# Mutating a nanobody against a bacterial GIY-YIG domain-containing protein

A loop histidine, able both to hydrogen bond and to pack its ring against other side chains, marks the site on our target, a bacterial GIY-YIG domain-containing protein. The binder is a nanobody of 125 residues.

Target sequence: MNEKVYFVYLLASGRNGTLYAGSTSHLVHRVFQHKSGTFDGFTRMHRVDRLVWFEVHGSAREMVVRERRIKEWQRAWKIELIEAMNPRWHDLYGELLGGVSLRPE

Starting nanobody: EVQLVESGGGLVQPGGSLRLSCAASGFVSDSIMYYWVRQAPGKGLEWVSEISDKDGETKYPQSVRGRFTISRDNAKNTLYLQMNSLRPEDTAVYYCAKLVFRRASGSGRVLRLVRGQGTLVTVSS

The predicted pose of the binder on its target:
Amino acid sequence: MNEKVYFVYLLASGRNGTLYAGSTSHLVHRVFQHKSGTFDGFTRMHRVDRLVWFEVHGSAREMVVRERRIKEWQRAWKIELIEAMNPRWHDLYGELLGGVSLRPE
Amino acid sequence: EVQLVESGGGLVQPGGSLRLSCAASGFVSDSIMYYWVRQAPGKGLEWVSEISDKDGETKYPQSVRGRFTISRDNAKNTLYLQMNSLRPEDTAVYYCAKLVFRRASGSGRVLRLVRGQGTLVTVSS
């Protein structure tokens, strides 16, 4: 049986910009929707479409719990999370499309 | 280790059709998502389709919706992209990609992205 996976993600409007937290089972599609302005009014209005962080979960429950916790975090904690993985706030969407390793190994 | 080889590209007139194939070898059970992406001359990579390994759910950007269809044949370990009503702006090198999520031996999850070498599609009169 193939394992279904789920993603919790953070978008930014730019380096140290406005943040948006979300979750999905289709990360590339969801980020595309944000970039095209067809998913969420807040991210469309504020141009919050750079994928700066994401995390993989093995169940929908874990995804929902984690997303909820991250949404409640103060900004400084979200920034710490982003910078531990992505200190330059690169848009990871292009890396997903390009096949570049998101973590060496 | 997973390897991907694309095929089926070529020269086709506007309005024509092509079917791209992506043969995969290695650990099929490690797969999470399959994609097709493309790169037009002098442009960046563009996502063109996605299929989820577990439930087969497909997604497409509006630019190809209704014209392109992604599918899998699990028995042959092969990913397909059926491209219909082709337009000159579809000219690109097409890559298949596979996002695998593997448990590392004993320690945790490792996200591994595998991409093929590409197959050229030219849509021109």

Numbering runs sequentially along each chain, with no antibody scheme. At the start, that histidine, target His26, meets binder Met33, Glu50, Glu57 and Lys59. The nanobody's framework covers target Leu97, while its third binding loop, CDR3, reaches hydrophobic residues on the target's strands.

Every structure and effect described here is computed, not measured. Each design is made from the running best, and its mutations carry forward only if it improves on it.

## Design 1: Glu57 to Arg

If the binder acquires Glu57 to Arg in CDR2, the complex is predicted to be less stable. The glutamate rests against target His26 and hydrogen bonds to it. Reversing the charge may spoil this pairing, but the variant cannot be placed reliably enough to tell.

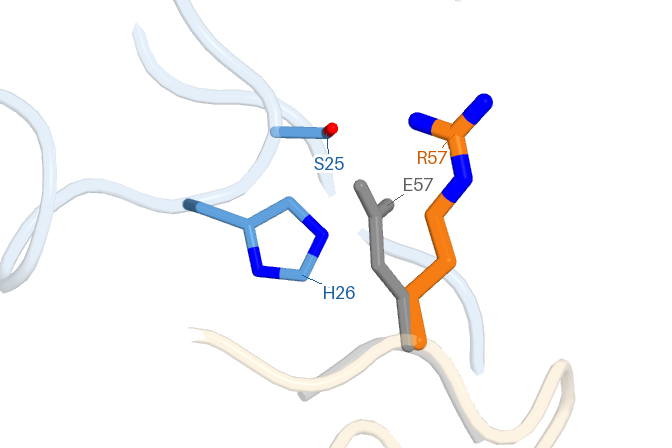
Glu57 to Arg, with the old side chain gray, the new one orange, and target Ser25 and His26 blue. Throughout, dashed lines are the polar contacts of just the one model drawn; the text follows the consensus of the predictions, so the two can differ.

## Design 2: Leu113 to Val

The Leu113 to Val variant is expected to associate more readily than the running best. In CDR3, leucine contacts target Gly99; valine keeps that contact and adds target Leu96, whose backbone gains a hydrogen bond from binder Tyr35. The shorter side chain may let the surfaces settle closer. The mutation is kept.

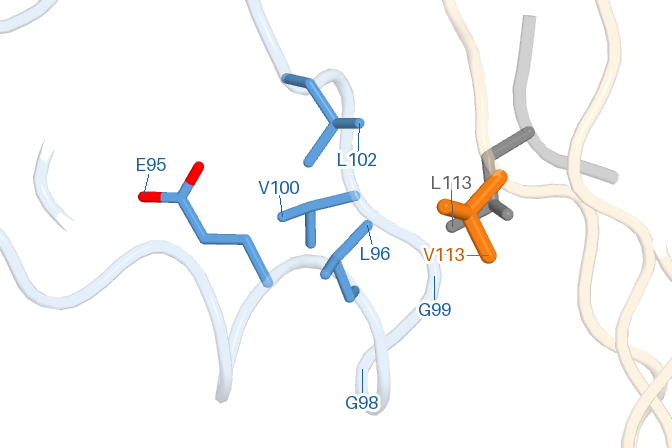
Leu113 to Val beside target Leu96, Gly98 and Gly99.

## Design 3: Glu50 to Leu, Lys54 to Asn

The predicted outcome of Glu50 to Leu with Lys54 to Asn, both in CDR2, is a loss of binding. Leu50 still touches target His29 but cannot reproduce glutamate's hydrogen bonds to target His26 and the His29 backbone. Asn54 retains target Lys4 but lets go of Asn2 and Glu3. Either loss could be responsible.

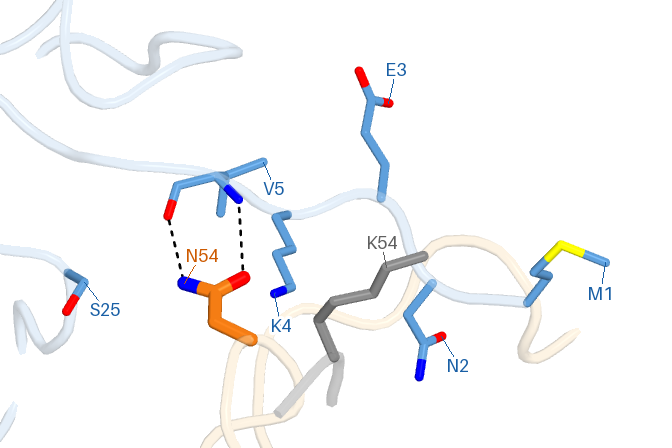
Lys54 to Asn near target Asn2, Glu3 and Lys4.

## Design 4: Phe101 to His, Ala104 to Lys, Val113 to Leu

Together, Phe101 to His, Ala104 to Lys and Val113 to Leu in CDR3 produce looser modelled binding. His101 gives up the packing against target Val56, and position 104 has no lasting contact either way. Leu113 loses target Leu96, and the hydrogen bond from binder Tyr35 goes too. Undoing the earlier gain probably explains part of the decline.

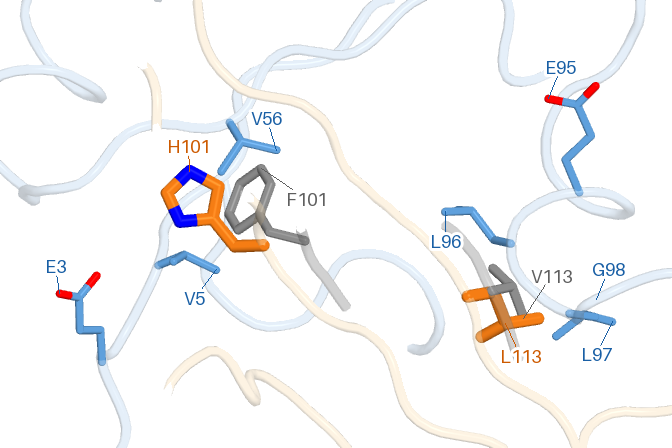
Val113 to Leu and Phe101 to His, with target Val5, Val56, Leu96 and Gly98.

## Design 5: Phe101 to Val, Ser105 to Gly

After Phe101 to Val and Ser105 to Gly, the binder shows a gain in predicted affinity. Val101 only grazes target Val56, and position 105 remains without a steady partner. Binder Arg109, however, now forms a salt bridge with target Glu3 and lies against Val56 and Gly58, while CDR2 loses some contact with the target histidines. Less bulk and a flexible glycine may let CDR3 rearrange. Both mutations carry forward.

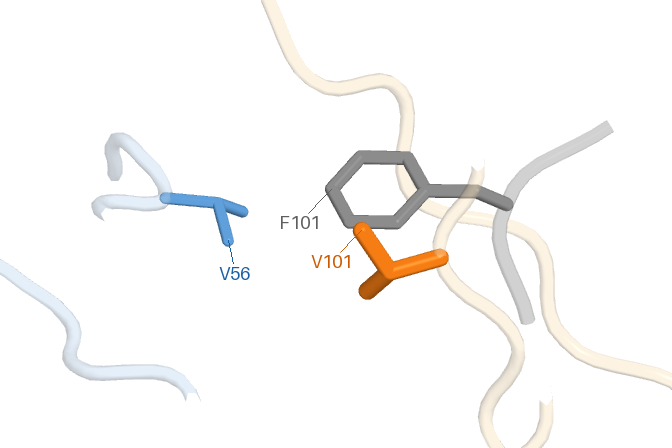
Phe101 to Val beside target Val56.

## Design 6: Leu111 to Ile

With Leu111 to Ile in CDR3, the complex is expected to be about as stable as before. Both isomers sit against target Phe7 and Phe54. Isoleucine adds target Val56, while binder Arg109 leaves target Gly58. This hydrophobic patch seems to accept either shape, and leucine stays.

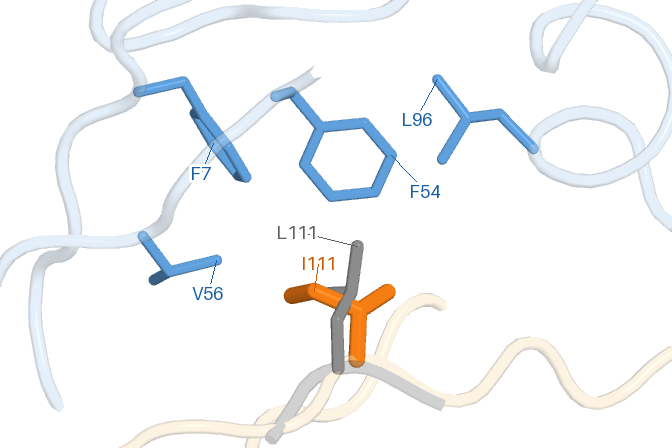
Leu111 to Ile among target Phe7, Phe54, Val56 and Leu96.

## Design 7: Ile32 to Leu, Leu111 to Asn

The variant carrying Ile32 to Leu and Leu111 to Asn is predicted to associate less readily. The binder shifts on the target, Leu32 in CDR1 barely reaches target Val5, and Asn111 leaves target Phe7 and Phe54. A polar amide is a poor partner for those rings, which suggests a cause without isolating it.

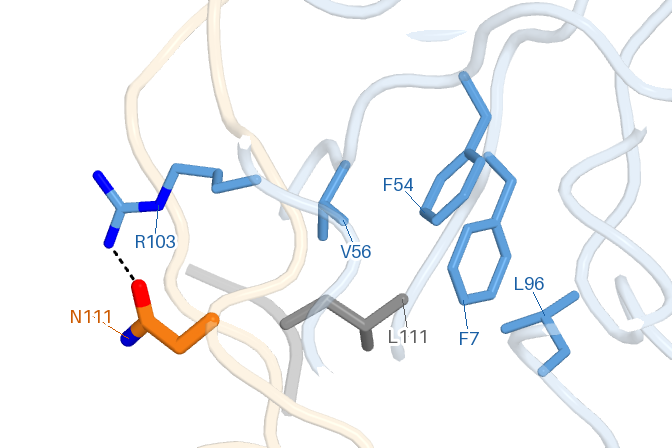
Leu111 to Asn with target Phe7, Phe54 and Arg103.

## Design 8: Asp30 to Thr, Lys59 to His

The computed outcome of Asp30 to Thr with Lys59 to His is no real change in binding. In CDR1, Thr30 packs against target Asn2 and Glu3, and binder Ser31 gains backbone hydrogen bonds to target Met1 and Glu3. Hydrogen bonds to target Asn2 disappear, however, and His59 in CDR2 keeps target His29 but loses His26. These changes may cancel, and neither mutation is kept.

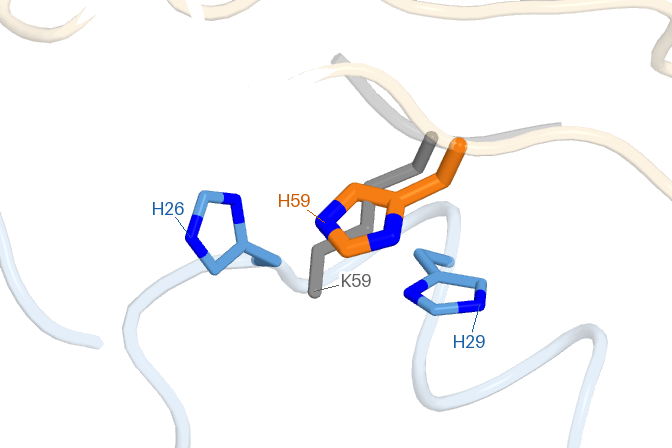
Lys59 to His beside target His26 and His29.

## Design 9: Ser52 to Arg, Lys54 to Ala

Ser52 to Arg with Lys54 to Ala in CDR2 produces tighter predicted binding. Serine hardly reaches target His26, whereas the long arginine hydrogen bonds to Ser25 and His26 and lies along Lys4, despite their like charges. Ala54 also packs against target Lys4, and removing the binder's lysine may ease the repulsion. The pair enters the running best.

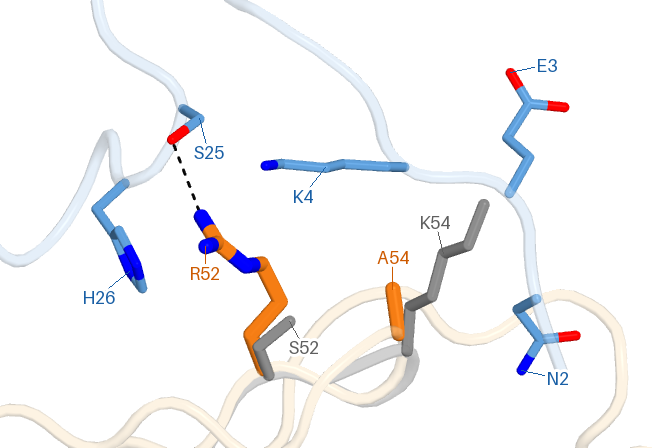
Ser52 to Arg and Lys54 to Ala, with target Lys4, Ser25 and His26.

## Design 10: Val28 to Asn, Glu50 to Gly, Arg52 to Thr

After Val28 to Asn, Glu50 to Gly and Arg52 to Thr, the binder is expected to lose affinity. Binder position 28 has no lasting contact before or after. Gly50 and Thr52 both forfeit hydrogen bonds to target His26, though threonine still touches it, and the bond to target Ser25 goes as well. This thinned polar network is the likely cause.

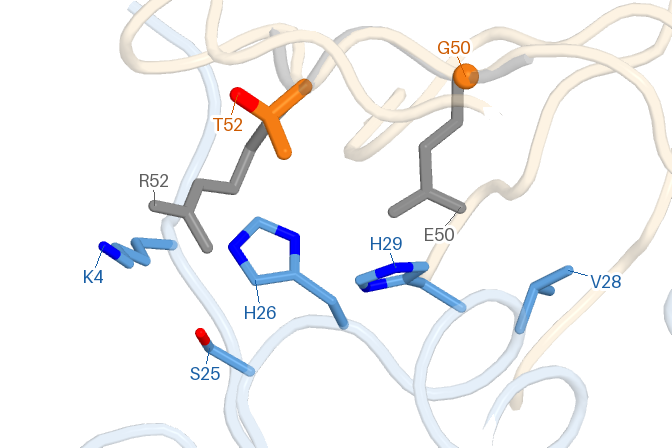
Arg52 to Thr and Glu50 to Gly near target Ser25, His26 and His29.

## Design 11: Glu57 to Ser, Leu99 to Ile, Arg109 to Lys

If the binder acquires Glu57 to Ser, Leu99 to Ile and Arg109 to Lys, the modelled complex is far less stable. Ser57 hydrogen bonds to target His26 but no longer packs against it. In CDR3, Ile99 remains marginal and Lys109 lacks the salt bridge to target Glu3. Binder Tyr35 and Trp47 also lose target Leu97, so the damage may be spread across the interface.

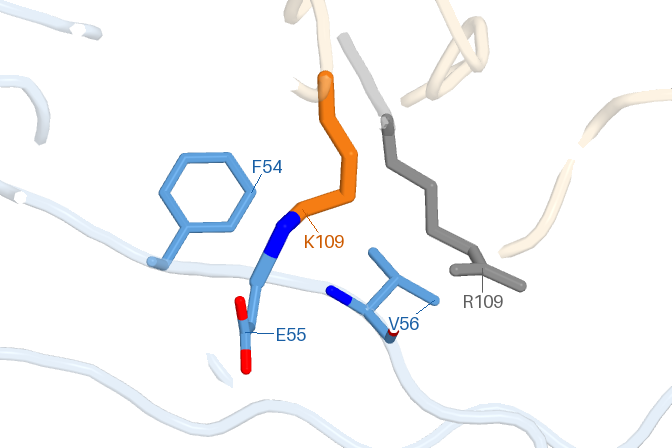
Arg109 to Lys near target Phe54, Glu55 and Val56, with the old binder laid onto the new pose.

## Design 12: Val28 to Tyr

The Val28 to Tyr variant is predicted to associate about as readily as the running best. Neither side chain at this CDR1 position holds a contact with the target, so the ring apparently has nothing to add. Valine stays.

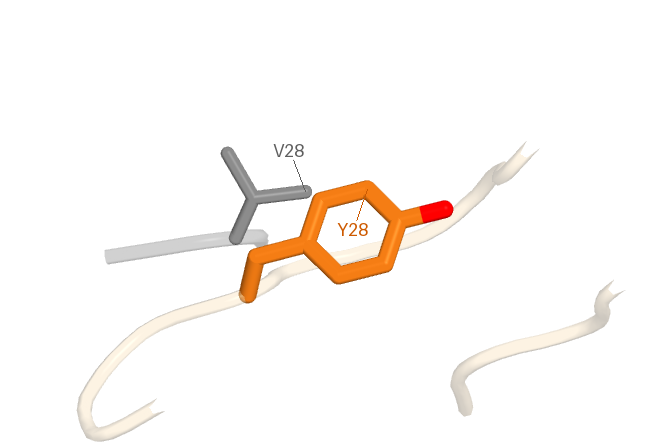
Binder Val28 to Tyr, with no target residue close enough to draw.

## Design 13: Arg52 to Asn, Arg109 to Asn, Leu111 to Val

The expected outcome of Arg52 to Asn, Arg109 to Asn and Leu111 to Val is essentially unchanged binding. Asn52 only brushes arginine's former partners, Asn109 exchanges the salt bridge for a hydrogen bond to the target Val56 backbone, and Val111 keeps target Phe54 but not Phe7. A salt bridge from binder Asp55 to target Lys4 may compensate. Neither arginine seems indispensable, though the running best stands.

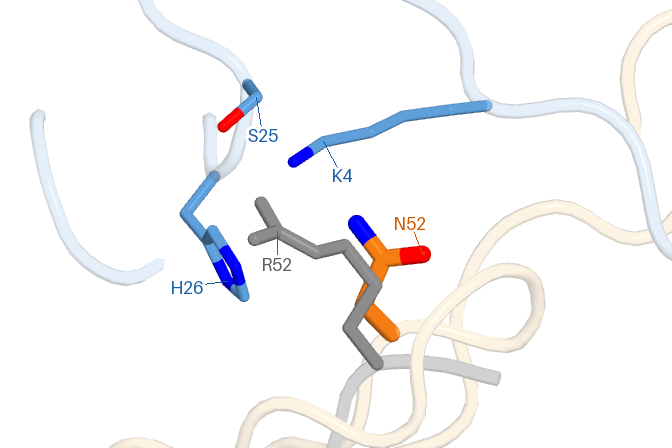
Arg52 to Asn beside target Lys4, Ser25 and His26.

## Design 14: Met33 to Asp, Leu111 to Phe

Met33 to Asp with Leu111 to Phe produces far looser computed binding. In CDR1, the short, charged aspartate loses methionine's packing against target His26. Phe111 holds target Phe54 but not Phe7, and binder Tyr35 leaves target Leu97. Lost cover for the histidine, an oversized ring at 111, or both may be responsible.

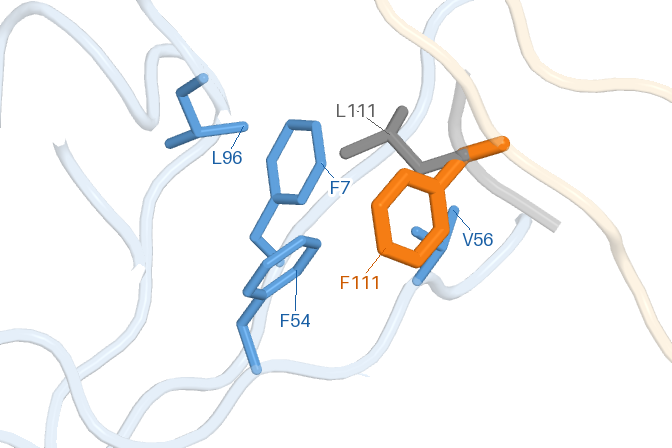
Leu111 to Phe among target Phe7, Phe54, Val56 and Leu96.

## Design 15: Asp30 to His, Arg103 to His

After Asp30 to His and Arg103 to His, predicted affinity is about level with the running best. Position 30 only skims the target's N-terminus in either form. His103 in CDR3 gains a hydrogen bond to target Glu3, while binder Asp53 loses its bond to target Asn2. The trade seems even and is not carried forward.

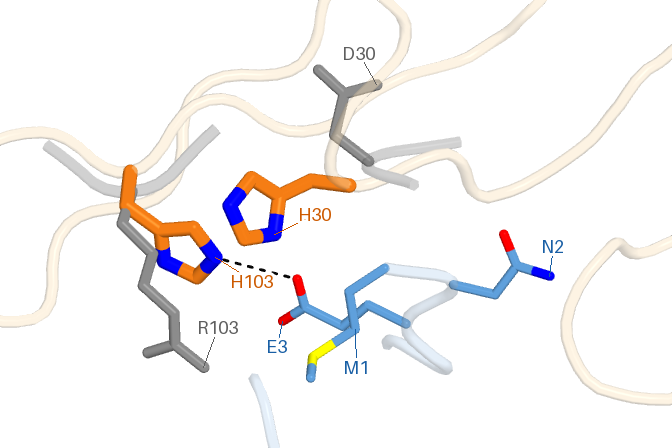
Asp30 to His and Arg103 to His, with target Met1, Asn2 and Glu3.

## Design 16: Ile32 to Leu, Leu99 to Gln

Given Ile32 to Leu and Leu99 to Gln, the complex is modelled as about equally stable. Leu32 keeps target Val5 and adds Phe7. Position 99 makes only glancing contacts before and after, which may be why it tolerates a polar side chain. Neither mutation is adopted.

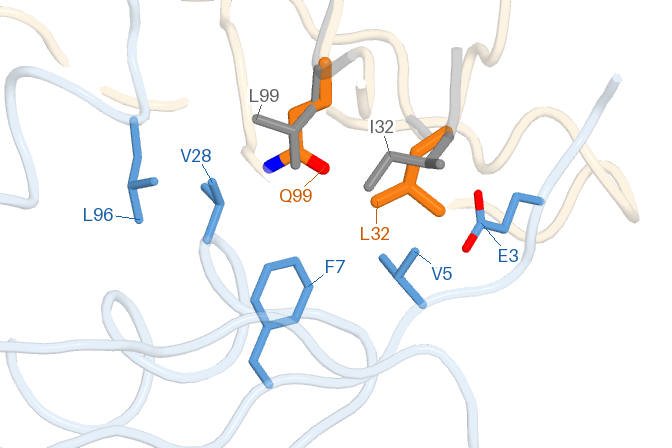
Ile32 to Leu and Leu99 to Gln near target Val5, Phe7, Val28 and Leu96.

## Design 17: Ser31 to Val, Asp53 to Gln, Ala104 to Val

The variant with Ser31 to Val, Asp53 to Gln and Ala104 to Val is predicted to associate more readily. Val31 preserves a backbone hydrogen bond to target Asn2, Gln53 packs against Asn2 instead of hydrogen bonding, and Val104 grazes target Glu105. Binder Ile32 gains target Glu3, and binder Leu111 gains target Val56. Closer packing overall may explain the result, but no single mutation can be credited. All are kept.

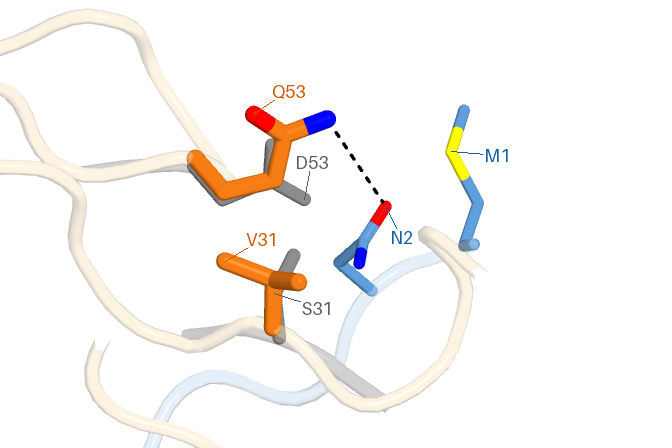
Asp53 to Gln and Ser31 to Val beside target Met1 and Asn2.

## Design 18: Ser29 to Tyr, Val113 to Gly

The predicted outcome of Ser29 to Tyr with Val113 to Gly is a loss of binding. Tyr29 in CDR1 loses the backbone hydrogen bond to target Asn2, and Gly113 has no side chain to press against target Leu96. Either change could account for the decline.

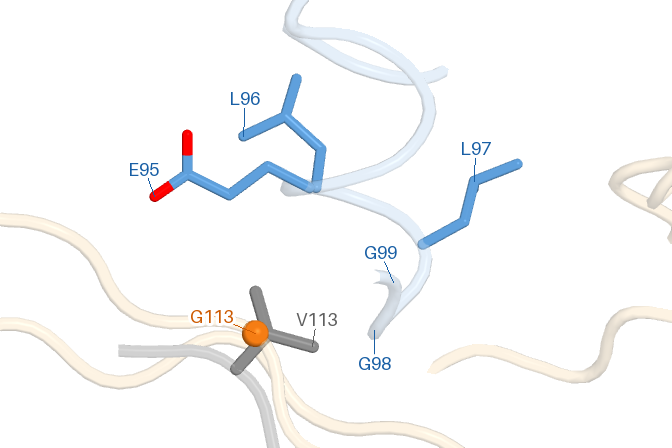
Val113 to Gly with target Glu95, Leu96 and Gly98.

## What the target asks of a binder

Design 17 is the overall best, with far better predicted binding than the start. It carries Ser31 to Val, Ser52 to Arg, Asp53 to Gln, Lys54 to Ala, Phe101 to Val, Ala104 to Val, Ser105 to Gly and Leu113 to Val.

Final nanobody: EVQLVESGGGLVQPGGSLRLSCAASGFVSDVIMYYWVRQAPGKGLEWVSEIRQADGETKYPQSVRGRFTISRDNAKNTLYLQMNSLRPEDTAVYYCAKLVVRRVGGSGRVLRVVRGQGTLVTVSS

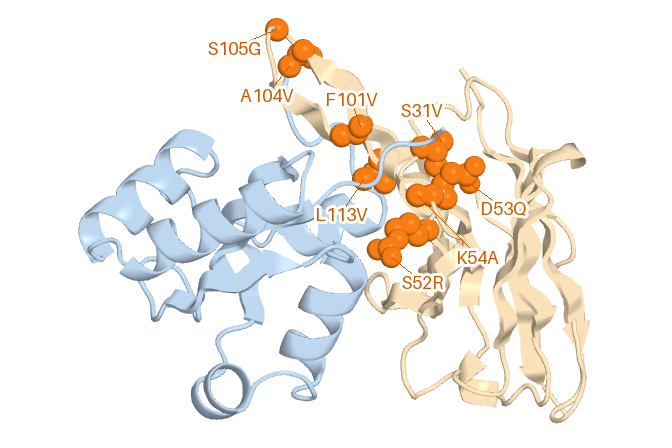
The whole final complex, with the target pale blue, the binder pale orange and side chains that differ from the start as orange spheres.

Around target His26, the predictions favor packing from binder Met33 and hydrogen bonds from Glu50 and Glu57. Every design that replaces one of these fares worse, although only Glu57 is changed alone. Arg52, introduced with Ala54, extends this network but appears replaceable.

On the target's hydrophobic surface, the predictions favor moderately sized aliphatic side chains: valine at binder position 113 against target Leu96, and leucine or isoleucine at 111 against target Phe7 and Phe54. Binder Tyr35, Val37, Leu45 and Trp47 cover target Leu97, though no mutation tests them. Val101 with Gly105 is also favored, perhaps for the shape they give CDR3. At the target's N-terminus, the CDR1 backbone holds Asn2, while binder Arg103 and Arg109 pair with target Glu3, neither apparently essential.

Binder positions 28 and 30 seem to offer little gain. With the caution that most mutations come in groups, the predictions favor avoiding arginine at 57, aspartate at 33, loss of the glutamates beside target His26, asparagine or phenylalanine at 111, and leucine or glycine in place of Val113.